The target is a DUF2604 domain-containing protein from the Terrabacteria group, possibly just one domain of it.

Target sequence: MSNQKETITIVVNGRPVEVDANSNAPLKSLIGRALEESGNAGQPKENWELRDAKGDLLDLDRKISDFGFGVGITLFLNLKAGVGGNS

Starting minibinder: SVYYEVTVTVKGATSKMEFLAENILNAVGLGLDQVIEVVKILKKAAPEVDITITKETKDTVEVEIKKDGNIIDITITKKEAN

This is the structural model for those sequences.
């Protein structure tokens, strides 16, 4: 269904990207796309945390639709503490 | 070569304010224009926190994060190494 797609802004380590989300897919489906779009695909997905604007960690296994995100939602994808970054 | 000198001054902070500051600081390596862009996104995403750019010059950006008497001030200065 065309109305199942949502555009979500994800700030990846300070770089904002927009990803199209399938609302029936798990939230984790966004991570690979966000990393690729931001040029961060060199870091494994398990090294990253996805949080909302309150700073609360989001459950990656839940369906995107189950979060009740509004239009224009911004999420934040950051490296876990202590993980080495690109230099 | 280019590097960035960062100074952070804190007069009280909540966990949310620290999270916002971290996202601003994560943009520093991408340049001053990217810091400004991230600040604009954060202002929209977290409207209950007062986030402002208090200085913007060719080589410096200053950002202030305020809520309920708590203040984080961030100064980012672009530097050149020999």

Every structure and every effect on binding described here comes from a computer model, not from measurement.

The first variant is N23Q, in the binder's first helix, where Asn23 rests against target Phe76 and hydrogen bonds to target Asn78. Predicted affinity is much higher. Gln23 keeps both interactions, and binder Leu30 picks up a contact with target Gly14. Glutamine offers the same amide on a side chain one carbon longer, so it may reach Asn78 more comfortably while lying across the Phe76 ring. This becomes the parent sequence.

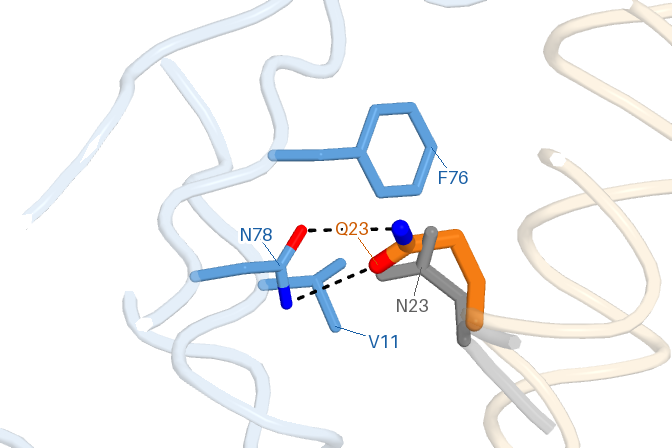
N23Q beside target Val11, Phe76 and Asn78, with the old side chain in gray, the new one in orange and the target's residues in blue. Here and below, any dashes link polar atoms that lie close in one sampled model; the text goes by what most predictions agree on, which may be fewer bonds.

N26L, one turn along the helix, replaces an asparagine that touches Asn13 in a target loop. The variant is predicted to bind more tightly. Leu26 sits against the same residue, while the contact between binder Leu30 and target Gly14 drops away. Asn26 had no modelled hydrogen bond to the target to lose, and leucine probably provides a better packing surface as well as being more at home in a helix. Leu26 joins Gln23 in the parent sequence.

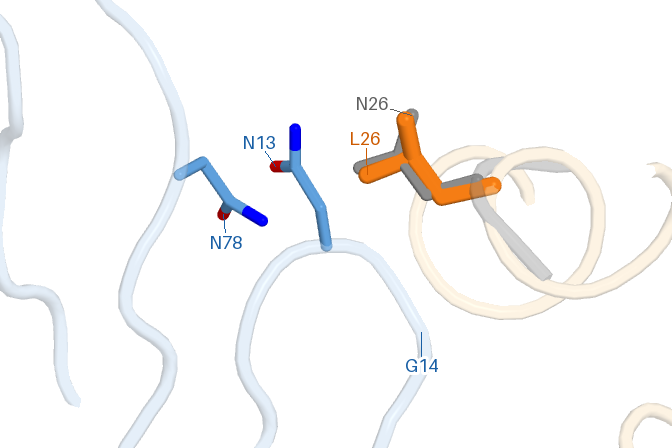
N26L with target Asn13, Gly14 and Asn78.

F19P changes a first-helix residue whose ring lies against target Arg51, Ala53, Gly55 and Phe76. This mutation is expected to hurt badly, and the model can no longer place the binder with confidence. Proline removes the broad aromatic surface and lacks the backbone NH that a helix needs, so both packing and helix shape could suffer. Phe19 stays.

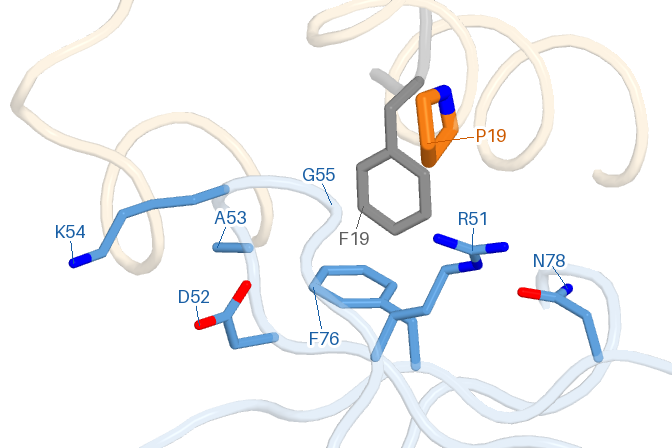
F19P with target Arg51, Asp52, Ala53, Lys54, Gly55, Phe76 and Asn78.

K11G is in the binder's first strand, where Lys11 has no consistent contact with the target. Predicted binding is essentially unchanged. Gly11 makes no lasting contact either, which fits a position outside the interface. With nothing gained, the parent sequence keeps its lysine.

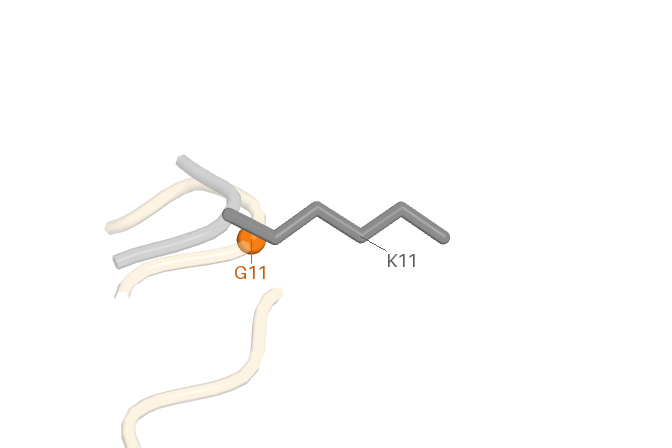
K11G, with no target residue near enough to be drawn.

L26A shortens the binder leucine that leans on target Asn13. The variant is predicted to bind more weakly, so Leu26 is retained. Ala26 still touches Asn13, but a methyl group covers less surface. Since alanine is also very good at forming helices, leucine's advantage probably owes something to its bulk and not just to helix stability.

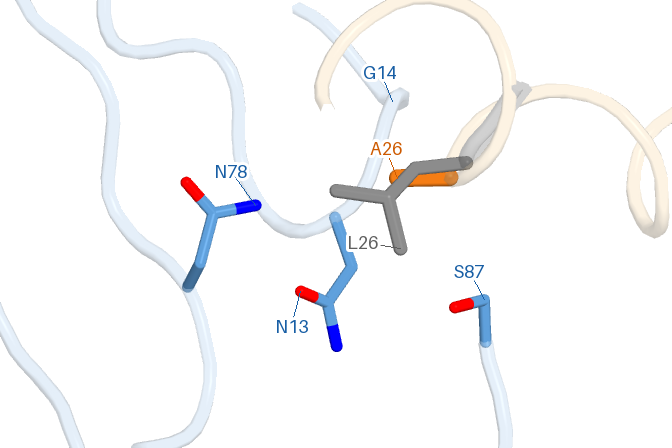
L26A with target Asn13, Gly14, Asn78 and Ser87.

F19R puts arginine in place of the binder ring that spans target Arg51, Ala53, Gly55 and Phe76. By the model, this variant is far less likely to bind, and it is dropped. There is no reliable bound structure to read contacts from. A plausible cause is that a flexible, positively charged side chain replaces a nonpolar ring close to the target's own positive Arg51 and Lys54.

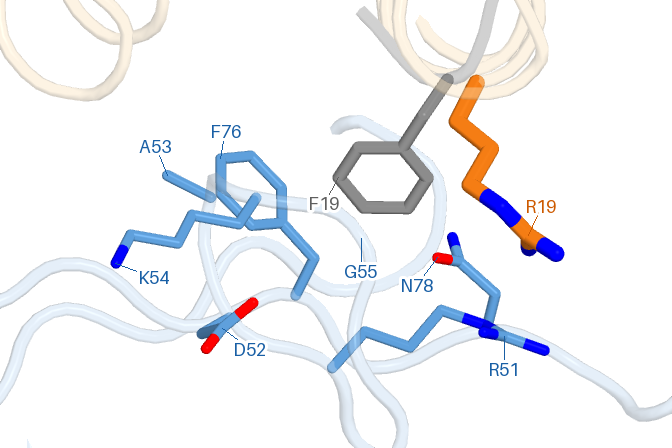
F19R with target Arg51, Asp52, Ala53, Lys54, Gly55, Phe76 and Asn78.

Q23H swaps out the binder glutamine that contacts target Phe76 and hydrogen bonds to target Asn78. Predicted affinity falls sharply, and the binder's position becomes uncertain. Histidine can form hydrogen bonds too, but its nitrogens are fixed in a rigid ring. Together with the asparagine comparison, this suggests that the site needs glutamine's particular reach and flexibility. The parent sequence keeps Gln23.

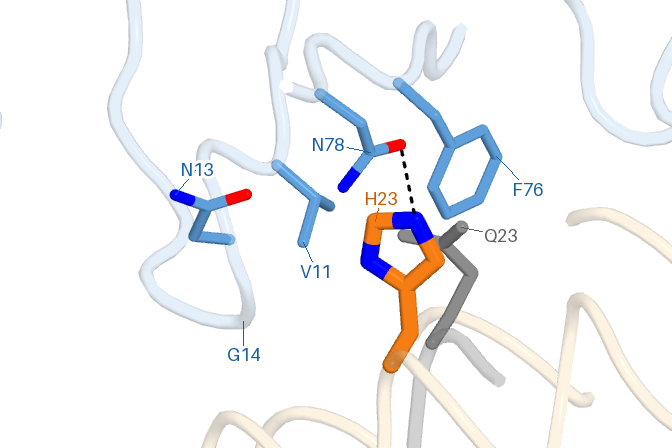
Q23H with target Val11, Asn13, Gly14, Phe76 and Asn78.

In the binder's second helix, I41V trims an isoleucine that touches target Pro16 and Thr74. The mutation is expected to make little difference. Val41 holds on to Pro16 but no longer reaches Thr74, so that contact appears dispensable as long as a branched hydrophobic residue remains here. Ile41 is left in place.

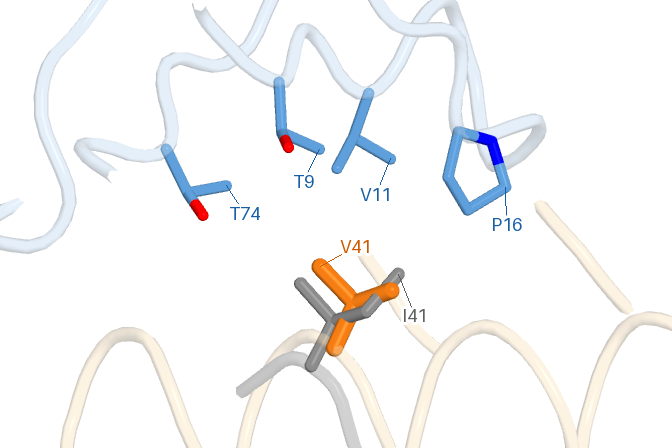
I41V with target Thr9, Val11, Pro16 and Thr74.

A45L, a turn further along, enlarges an alanine that in the parent sequence sits against target Thr74. It is predicted to diminish binding greatly and is not kept. Leu45 touches target Ala53 and Phe76 as well as Thr74, and binder Leu26 now reaches target Asn78. However, binder Phe19 loses target Ala53, and binder Ile41 loses target Thr74. The leucine seems to crowd a tight spot and disturb its neighbors, a reminder that new contacts need not mean a better fit.

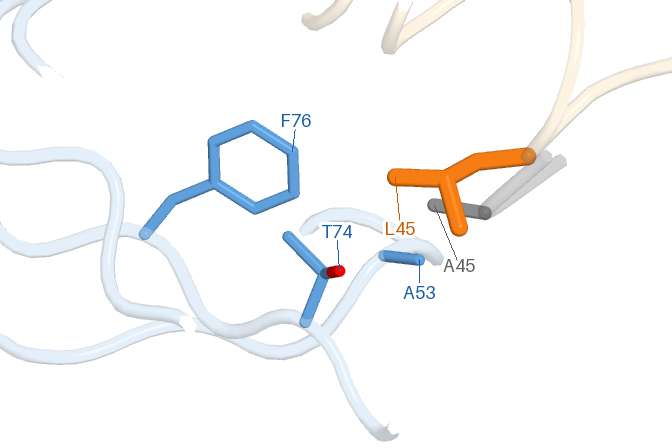
A45L with target Ala53, Thr74 and Phe76.

L42K introduces a charge into the second helix, where Leu42 lies against target Phe76. The variant is predicted to bind far more weakly, with no dependable docking arrangement. Lysine would presumably lose the close hydrophobic fit to the ring and pay a penalty for partly burying its charge. It might also unsettle the binder's own fold. Leu42 remains.

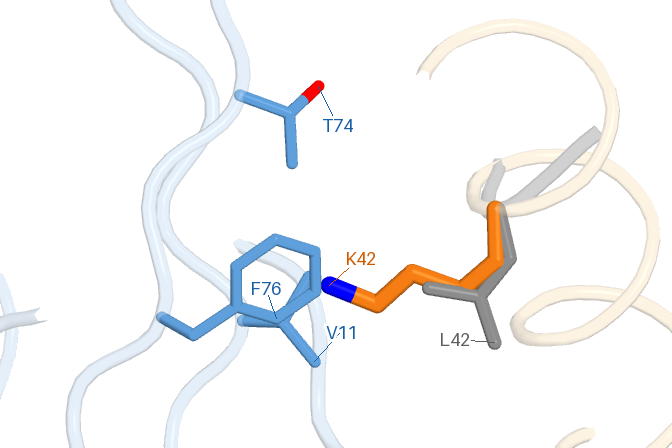
L42K, with the variant overlaid on the parent sequence's bound structure, near target Val11, Thr74 and Phe76.

F19W offers a larger aromatic in place of the binder phenylalanine that covers target Arg51, Ala53, Gly55 and Phe76. Predicted affinity is much lower, and the mutation is discarded. Trp19 touches the same target residues, and binder Ile41 even gains a contact with target Val11, so the contacts alone do not explain the loss. The bigger ring may simply fit less well in a space suited to phenylalanine.

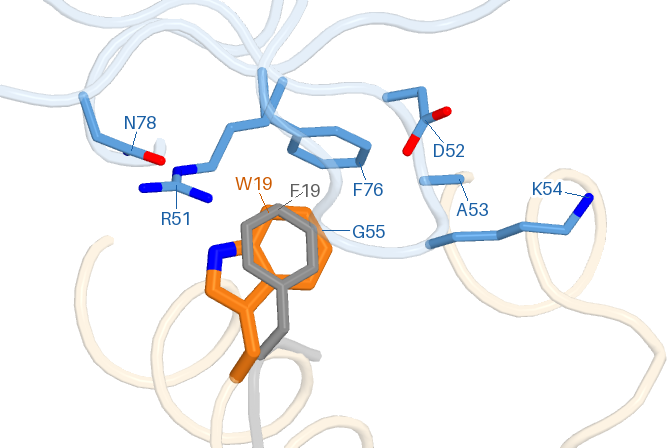
F19W with target Arg51, Asp52, Ala53, Lys54, Gly55, Phe76 and Asn78.

K16Q is in the first helix, where binder Lys16 lies against target Lys54. This mutation is predicted to boost binding. Gln16 keeps the Lys54 contact and adds a hydrogen bond to the backbone of target Ala53. The gain could come from that bond, from removing a positive charge next to another, or from both. The parent sequence now carries Gln16, Gln23 and Leu26.

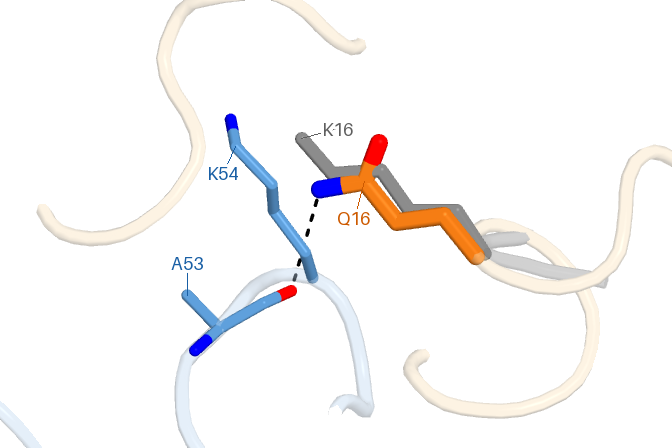
K16Q with target Ala53 and Lys54.

F19Q places a neutral, polar side chain where the binder's phenylalanine meets target Arg51, Ala53, Gly55 and Phe76. The model makes this variant much less likely to bind. Gln19 touches only Gly55, leaving the rest of the patch without its partner. With proline, arginine and tryptophan also faring poorly, the likely requirement is a flat, nonpolar ring of just the right size. Phe19 is kept.

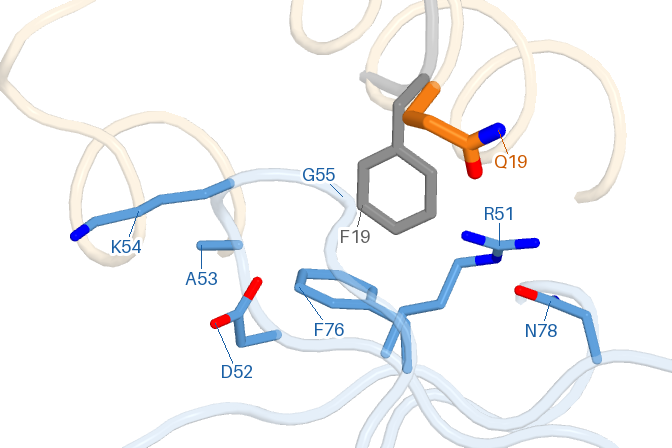
F19Q with target Arg51, Asp52, Ala53, Lys54, Gly55, Phe76 and Asn78.

A27G removes the methyl group from a first-helix alanine that by now only grazes target Gly14. Predicted affinity stays about level. Gly27 just brushes target Asn13 and Gly14, so the methyl probably contributes little to the interface. Ala27 stays in the parent sequence.

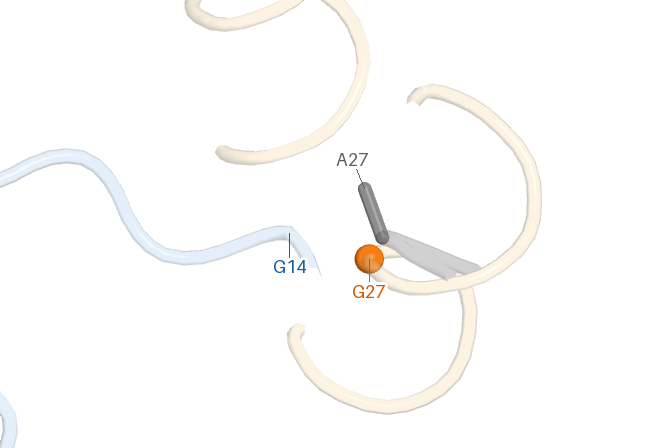
A27G with target Gly14.

E37Y replaces a second-helix glutamate that rests on target Pro16. It is expected neither to help nor to hurt appreciably, and it is not adopted. Tyr37 also rests on Pro16. Aromatic rings often stack well on proline, but the similar result for such different side chains suggests an undemanding position at the edge of the interface.

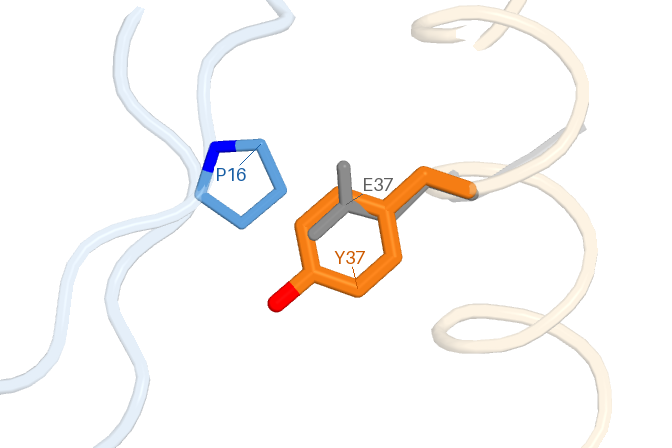
E37Y with target Pro16.

L30F changes the first-helix leucine that contacts target Arg15. The variant is predicted to bind about as well as the parent sequence, which keeps Leu30. Phe30 touches target Gly14 as well as Arg15, but binder Val38 loses its own contact with Gly14. One contact may simply be making up for the other.

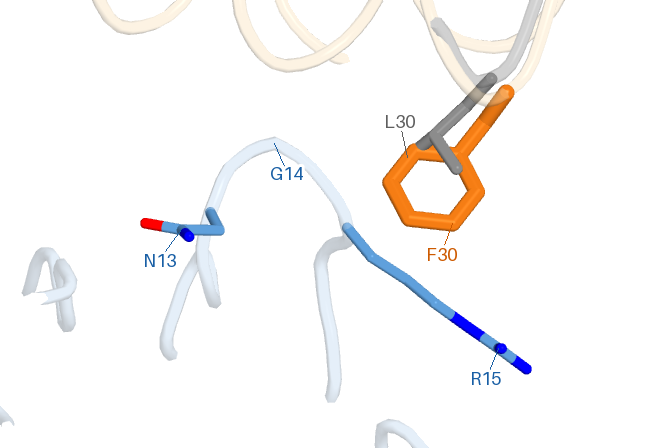
L30F with target Asn13, Gly14 and Arg15.

The best design overall combines K16Q, N23Q and N26L. It has a confidently modelled interface and is predicted to bind much more tightly than the starting minibinder.

Final sequence: SVYYEVTVTVKGATSQMEFLAEQILLAVGLGLDQVIEVVKILKKAAPEVDITITKETKDTVEVEIKKDGNIIDITITKKEAN

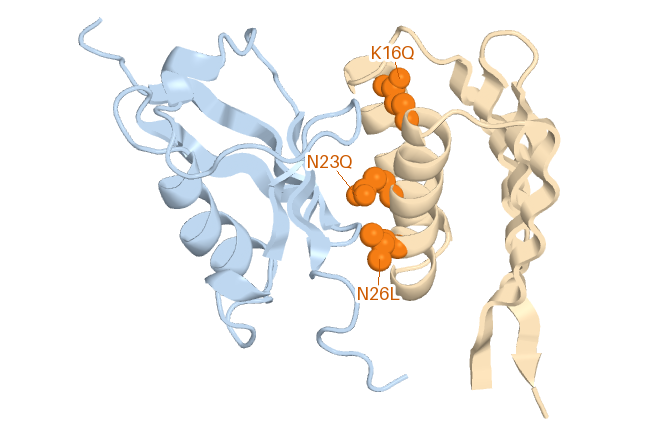
The whole final complex, with the target in pale blue, the binder in pale orange and the side chains that differ from the start as orange spheres.

For this target, the predictions favor a binder whose two helices fit closely around the target's Phe76, on its strand surface. Binder position 19 prefers phenylalanine, spread over Phe76 and target Arg51, Ala53 and Gly55. Position 23 prefers glutamine, which lies on Phe76 and hydrogen bonds to target Asn78. Position 42 does best with its hydrophobic leucine against the same ring, and position 45 with a small alanine beside target Thr74.

At the flanking loops, the model favors a neutral hydrogen-bonding glutamine at binder position 16, next to target Ala53 and Lys54, and a full-sized leucine at position 26 against target Asn13. Binder positions 27, 30, 37 and 41, facing target Gly14, Arg15 and Pro16, each tolerate the one substitution tried, as does the distant position 11.

The predictions argue against positive charge at binder positions 16, 19 and 42, proline or glutamine at 19, histidine at 23, and asparagine or alanine at 26. They also argue against extra bulk at 19 or 45, where a larger side chain can touch as much of the target or more and still lower the predicted affinity.